A binder at this site has to cover exposed nonpolar side chains while accommodating the charged groups and free backbone edges that lie among them. The target is an NYN domain-containing protein from Demequina, possibly a single domain of it, and the site spans helix, strand and loop. Structures and outcomes alike are computed, so every effect on binding is a prediction from a model.

Target sequence: MKGTHRDGGRRLVVVDLENLLGCAPELASDACWALALSSALDAVGYAAGRDQLVVGVGPDWVFTAADLAPGARVVTRAGESGADLALCACLEDVDLVAARFDSVVIASGDHEFVRPVLRLLGAGVPAVVAALPLSASTELTYYASDTVWLERPARTLGEAAHVASAAGMGRVALAA

Starting binder sequence: MIEFKKFFEKFKDKELSSESVDFPLDDVISEEEVIDPKGHKGIFYIDKNGKEFIAYIYKKTGKEVTFYLN

Backbone model:
């Protein structure tokens, strides 16, 4: 349903933060990481105190995530899919999730979340997916209770970073 | 000082998770500094009971958080 997330429902919000960057995490600036998280939370109407936030990242980025979300639980596991595995583990006990939360928000387009969504729905828990359009699994968004589309932070910051860089001009002034 | 991702591979069957509850560091019997690709530094430690943790200081607040290996 398209109700606002401020209708008093308590939500579990899990964020696959690297998935929301829209670029390789090694190439993402601190501003890009910050905007990826804040844009996702704003788009889903995240409210501290009402909602519980879990942020999953690969091992290289756990301290980065901790700095961005001091009140959130940050999770990871070793290995290639460590972020996805850790976040899926948070959703594994769907009866516990249903006992504690009125709905779940999954901020990721990764197809690894299809089974968690189906299991949540089977337990009577609505599952909202927030994802970047170009990286979102079609199967994931098909099963989600609702889909919230996010903007790629590197595109926005690229223009902002370019403007700030142009203001500080150190480049050679040559016509193209 | 040890690259964290490479260091963390020793614990591939474990989950690292931050918690809101502080862990007292006065029971630490072993410490090792680890570093990530952005230059963030954490301290891997083992307490007197053999429990393994990583301490990190938030850049924005200066508060310490403990990551549990489970």
């Amino acid at each position: 349903m398209k109700g606002t997330h401020r209708d008093g429902g308590r939500r579990l919000v899990v964020v696959d933060l690297e998935n929301l960057l829209g670029c390789a995490p090694e190439l993402a600036s601190d501003a890009c990481w910050a905007l990826a998280l804040s844009s996702a939370l704003d788009a889903v109407g995240y409210a501290a105190g009402r909602d519980q936030l879990v942020v999953g990242v690969g091992p290289d980025w756990v301290f980065t995530a901790a700095d961005l979300a001091p009140g959130a639980r940050v999770v990871t596991r070793a290995g290639e899919s460590g972020a996805d595995l850790a976040l899926c583990a948070c959703l594994e006990d769907v009866d516990l999730v249903a006992a504690r939360f009125d709905s779940v928000v999954i901020a990721s387009g990764d197809h690894e979340f299809v089974r968690p969504v189906l299991r949540l729905l089977g337990a009577g828990v609505p599952a909202v997916v927030a994802a970047l359009p170009l990286s979102a699994s079609t199967e994931l968004t098909y099963y989600a209770s609702d889909t919230v589309w996010l903007e790629r932070p590197a595109r926005t910051l690229g223009e902002a970073a370019h403007v700030a860089s142009a203001a500080g001009m150190g480049r050679v002034a040559l016509a193209a | 000082m040890i690259e964290f991702k490479k260091f963390f591979e020793k614990f591939k069957d474990k989950e690292l998770s931050s918690e809101s509850v502080d862990f007292p560091l006065d029971d630490v019997i072993s410490e090792e500094e680890v570093i990530d690709p952005k230059g963030h530094k954490g301290i891997f430690y083992i307490d007197k009971n053999g429990k393994e943790f990583i301490a990190y200081i938030y850049k924005k607040t200066g508060k310490e958080v403990t990551f549990y290996l489970n």

The starting design is a 70-residue minibinder. Its first strand pairs with a target strand through backbone hydrogen bonds, its sheet lies across the target helix bearing F63, and its helix meets the target loops around P59 and A78. Each round makes substitutions in the best design so far and is compared with it.

Round 1 combines K12L and K38V, and predicted affinity decreases. Binder loop residue K38 forms a salt bridge with target D30 and rests against target W61 and T64. Valine has no charge and only grazes the latter two. Position 12 remains marginal to target A78, so the lost salt bridge is the likelier cause.

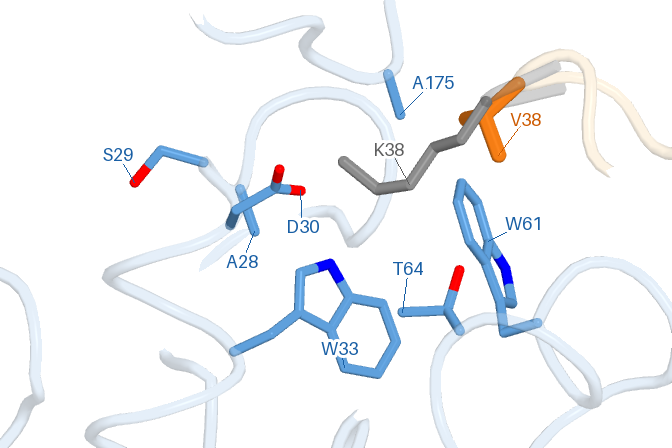
K38V near target D30, W61 and T64, with the old side chain gray, the new one orange and target residues blue. The close-ups each come from a single predicted structure, whose polar contacts are dashed; the text follows the consensus of the predictions, so the two can differ.

In round 2, K59R and F67V give a much poorer predicted binder. Binder K59, in a loop, holds target D67 through a salt bridge and a backbone hydrogen bond, and arginine keeps neither. On the binder's fifth strand, F67 covers target F63 and V74, whereas the shorter valine makes no lasting contact. Either loss could account for the result.

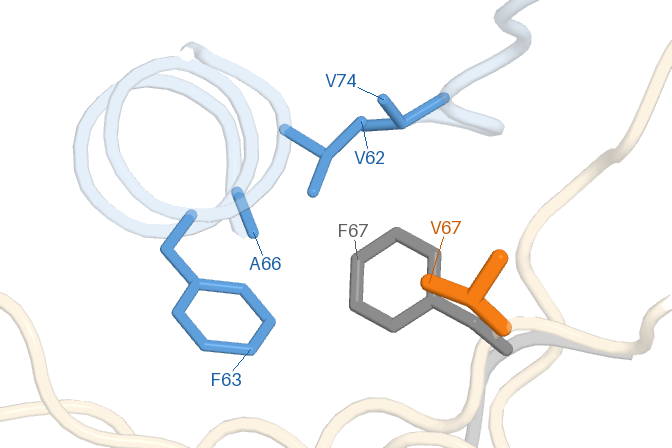
F67V beside target V62, F63, A66 and V74.

Round 3 pairs F8S with F67L, and predicted affinity falls sharply. Binder F8 extends from the helix onto target P59, T76, R77 and A78, a surface that a small, polar serine is unlikely to cover. The model cannot place this variant reliably, so its new contacts are unknown and the two substitutions cannot be separated.

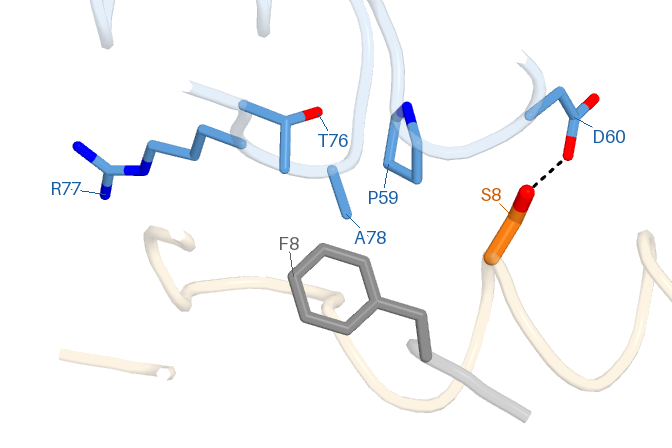
F8S with target P59, T76, R77 and A78.

With Y56V and F67V in round 4, the design is a far poorer predicted binder. Y56, on the binder's fourth strand, lies against target F63 and A66 and hydrogen-bonds to target D67. Valine offers neither ring nor hydroxyl. No dependable binding geometry emerges, plausibly because two aromatic partners of target F63 disappear together.

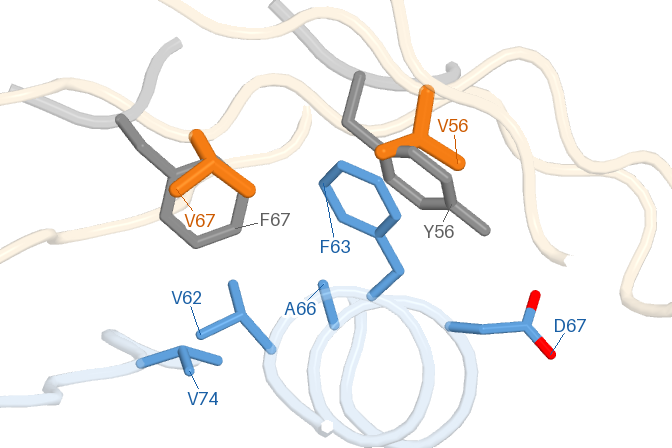
Y56V and F67V facing target F63, A66, D67 and V74.

Round 5 introduces H40I alone, with a large decrease in predicted affinity. H40, on the binder's third strand, contacts target F63 and T64. The variant's placement is uncertain, but the result suggests that a branched aliphatic group cannot stand in for the flat, polar imidazole here.

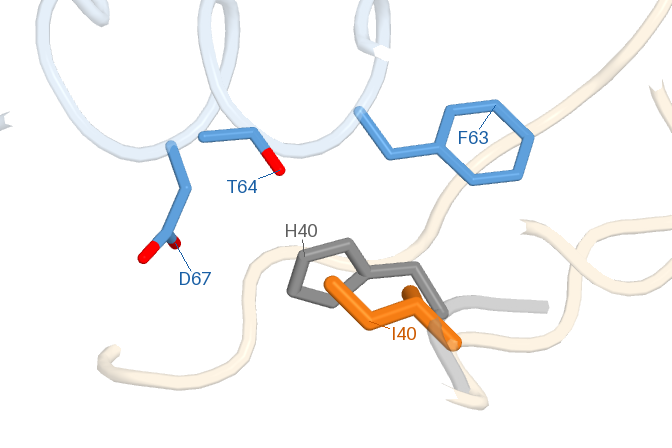
H40I near target F63, T64 and D67.

K12R and F67Y, in round 6, make a poorer predicted binder. Binder Y67 retains the ring's contacts and hydrogen-bonds to the backbone of target V62, while binder R12 gains a backbone hydrogen bond to target R77. However, binder F8 loses target R77 and A78, and binder L16 loses target V62. The new polar contacts may not repay this rearrangement.

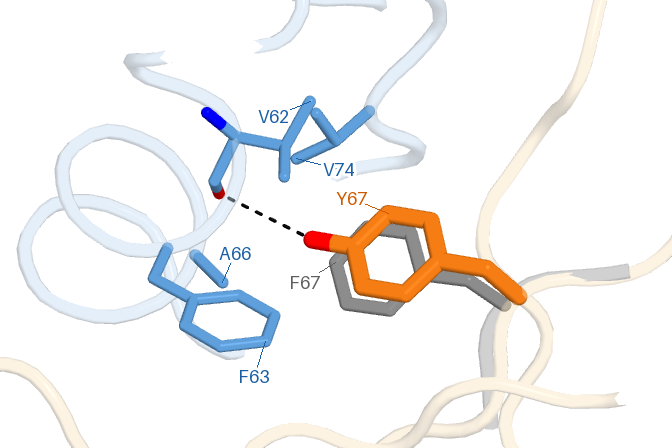
F67Y among target V62, F63, A66 and V74.

In round 7, F4I and Y58R greatly increase predicted affinity. Binder helix position 4 shifts from target P59 and V62 to D60 and F63. On the fourth strand, R58 stays against target P70 but hydrogen-bonds to the backbone of target A66 instead of P70. Binder F67 also gains target V62. A closer fit around the target helix is plausible, although neither substitution can be credited alone. Both are carried forward in the new best design so far.

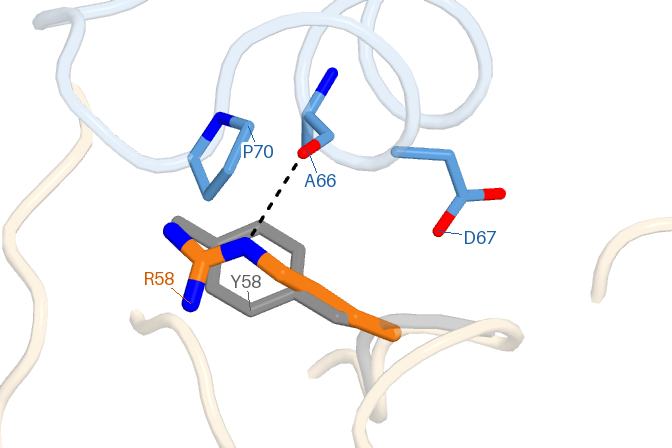
Y58R with target A66, D67 and P70.

Round 8 tests F8H and K14Y, and predicted affinity decreases. Binder H8 gives up target P59 and T76 and only brushes A78. Binder loop residue Y14 reaches target T76, but apparently does not compensate for a smaller, more polar ring at position 8.

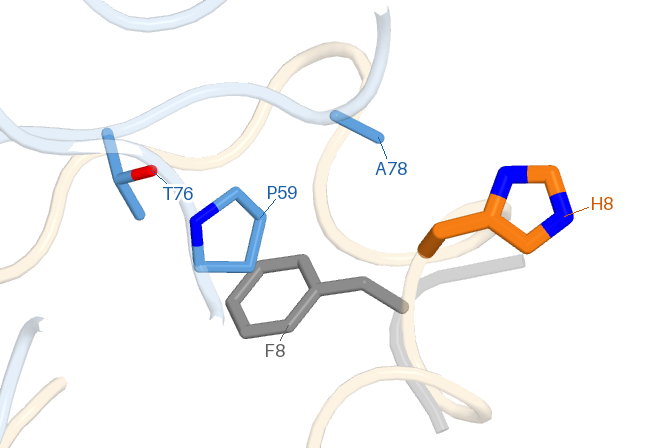
F8H beside target P59, T76 and A78.

The round 9 variant, I4V with E15Y, is a poorer predicted binder. Binder V4 loses target F63. On the binder's first strand, Y15 trades the glutamate's salt bridge with target R77 for a hydrogen bond and spreads over target L85, A86 and A89. This broader coverage may be outweighed by the lost charge pair, the shorter side chain at position 4, or both.

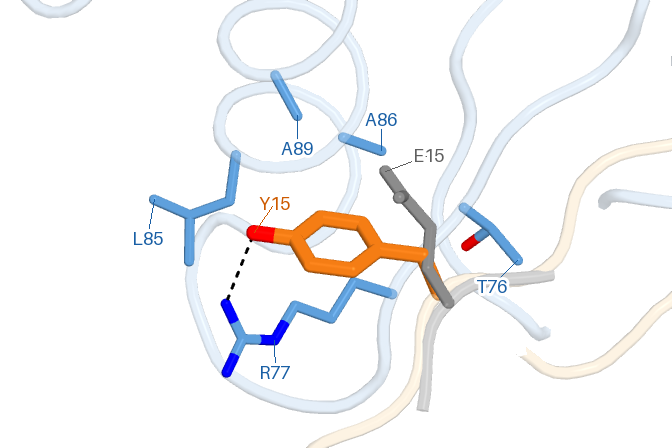
E15Y near target R77, L85, A86 and A89.

I4K alone, in round 10, lowers predicted affinity steeply. The lysine keeps no persistent contact, even though the isoleucine it replaces touches acidic target D60 as well as F63. Binder K5 also loses target D60, and binder F8 loses target T76 and A78, suggesting that a nonpolar residue at position 4 helps seat the whole helix.

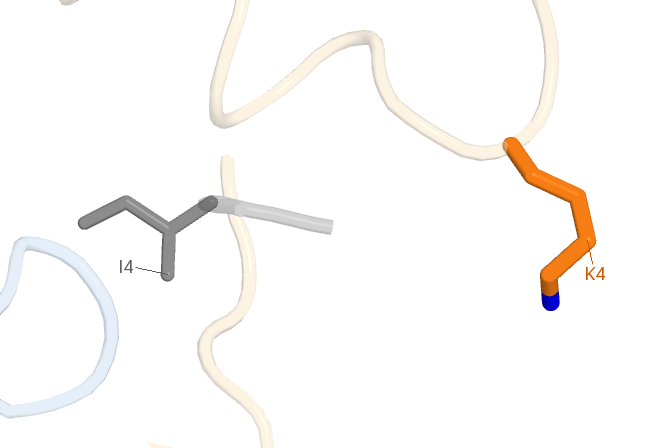
I4K, with the old binder overlaid on the new pose and no target residue close enough to draw.

Round 11 combines F11Y and F67V, yielding a much poorer predicted binder. Binder loop position 11 has no regular target contact with either ring. Binder V67 loses target F63 and V74 and scarcely reaches V62. The contacts point to position 67, though an indirect effect of Y11 remains possible.

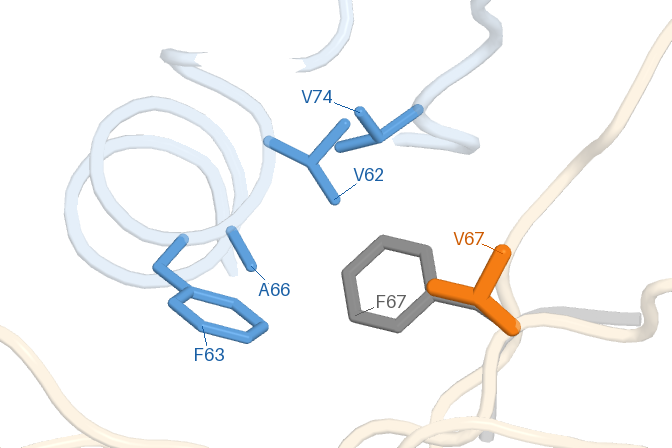
F67V facing target V62, F63, A66 and V74.

In round 12, D36E causes a large drop in predicted affinity. On the binder's second strand, D36 simply lies against target F63. The longer glutamate adds contacts with target D60 and W61 and hydrogen bonds to target F63 and T64. These gains do not explain the outcome, although burying a carboxylate near target D60 could be costly.

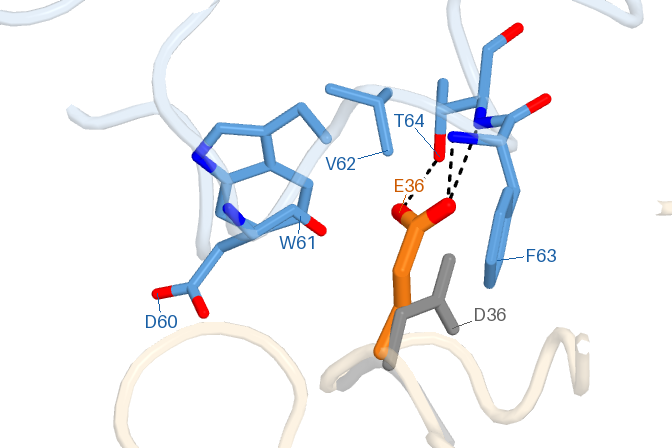
D36E among target D60, W61, F63 and T64.

Round 13 introduces S20N, and predicted affinity increases. The binder's loop serine hardly reaches target P70, whereas asparagine hydrogen-bonds to its backbone. The longer amide probably bridges a gap that the hydroxyl cannot, and the design improves even though binder Y56 loses target A66. N20 joins the best design so far.

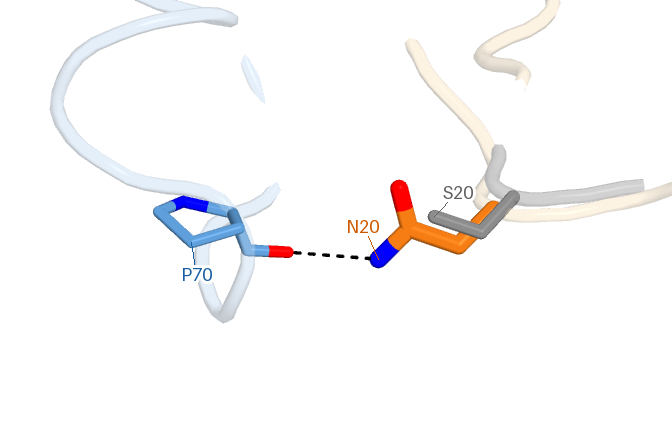
S20N next to target P70.

With I4A in round 14, the design becomes a far poorer predicted binder. Binder A4 loses target F63 and only skims P59 and D60, while binder F8 again loses target T76 and A78. Position 4 thus appears to need bulk as well as nonpolar character.

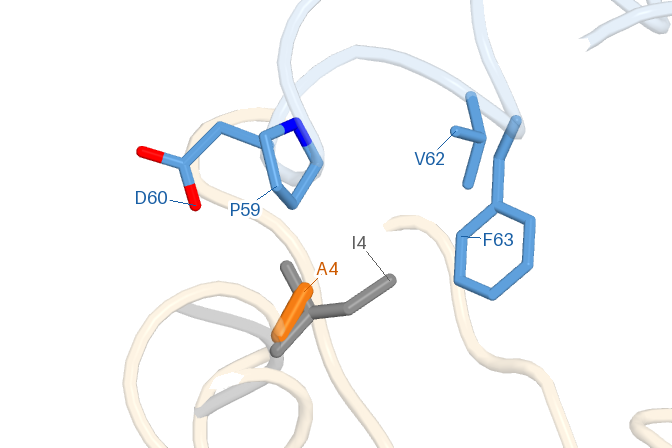
I4A near target P59, D60, V62 and F63.

F8M, in round 15, gives a better predicted binder. Binder M8 keeps target P59 and A78 and exchanges T76 for R77, while binder F67 gains target A66. A flexible, nonpolar chain may follow this loop surface more closely than a rigid ring does. M8 is retained in the best design so far.

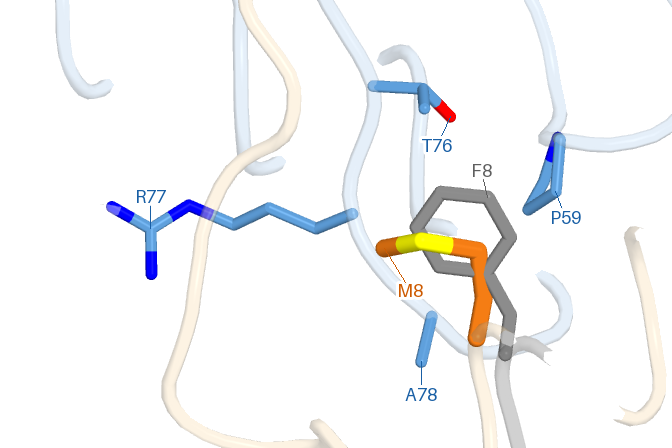
F8M with target P59, T76, R77 and A78.

Round 16 pairs K12R with K41H, and predicted affinity is essentially unchanged. Binder position 12 stays at the fringe of target A78, and position 41, on the third strand, at the fringe of target F63. Neither substitution alters the contacts appreciably, and neither is kept.

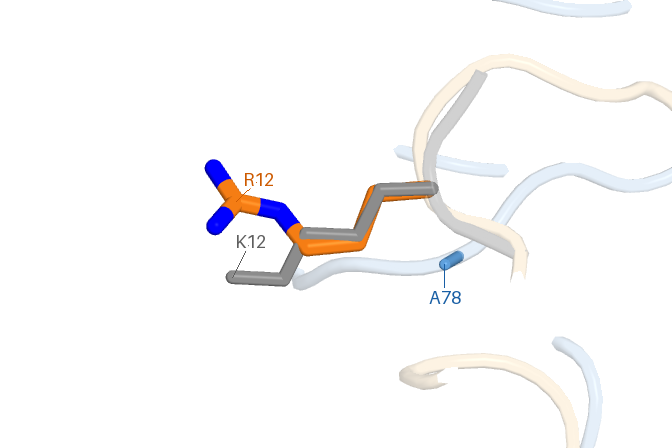
K12R beside target A78.

The overall best design comes from round 15 and carries F4I, F8M, S20N and Y58R. It is a much better predicted binder than the starting design, with a confidently modeled interface.

Final binder sequence: MIEIKKFMEKFKDKELSSENVDFPLDDVISEEEVIDPKGHKGIFYIDKNGKEFIAYIRKKTGKEVTFYLN

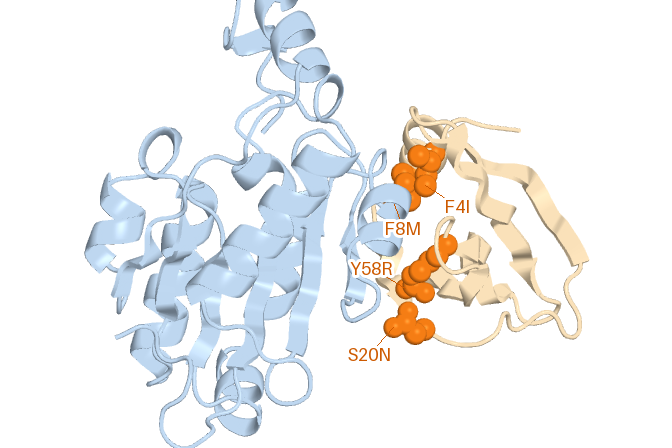
The final complex, with the target pale blue, the binder pale orange and side chains that differ from the start as orange spheres.

The predictions favor a binder that surrounds target F63, here with I4, V34, D36, H40, I54, Y56 and F67, while L16 and S18 pair with the backbone of target T76 and V74. Binder position 4 suits a substantial nonpolar side chain such as isoleucine, and position 8 a flexible nonpolar one such as methionine. Histidine at 40 and the short aspartate at 36 are best retained. So are Y56 and F67, although they were only changed alongside other residues.

Around this core, the favored design offers binder N20 and R58 to the backbone of target P70 and A66, binder K38 and K59 to the acidic patch of target D30 and D67, and binder E15 to target R77. The predictions argue against shrinking the side chains around target F63, placing a charge at binder position 4, or giving up salt bridges. Extra contacts alone are no guarantee of higher predicted affinity.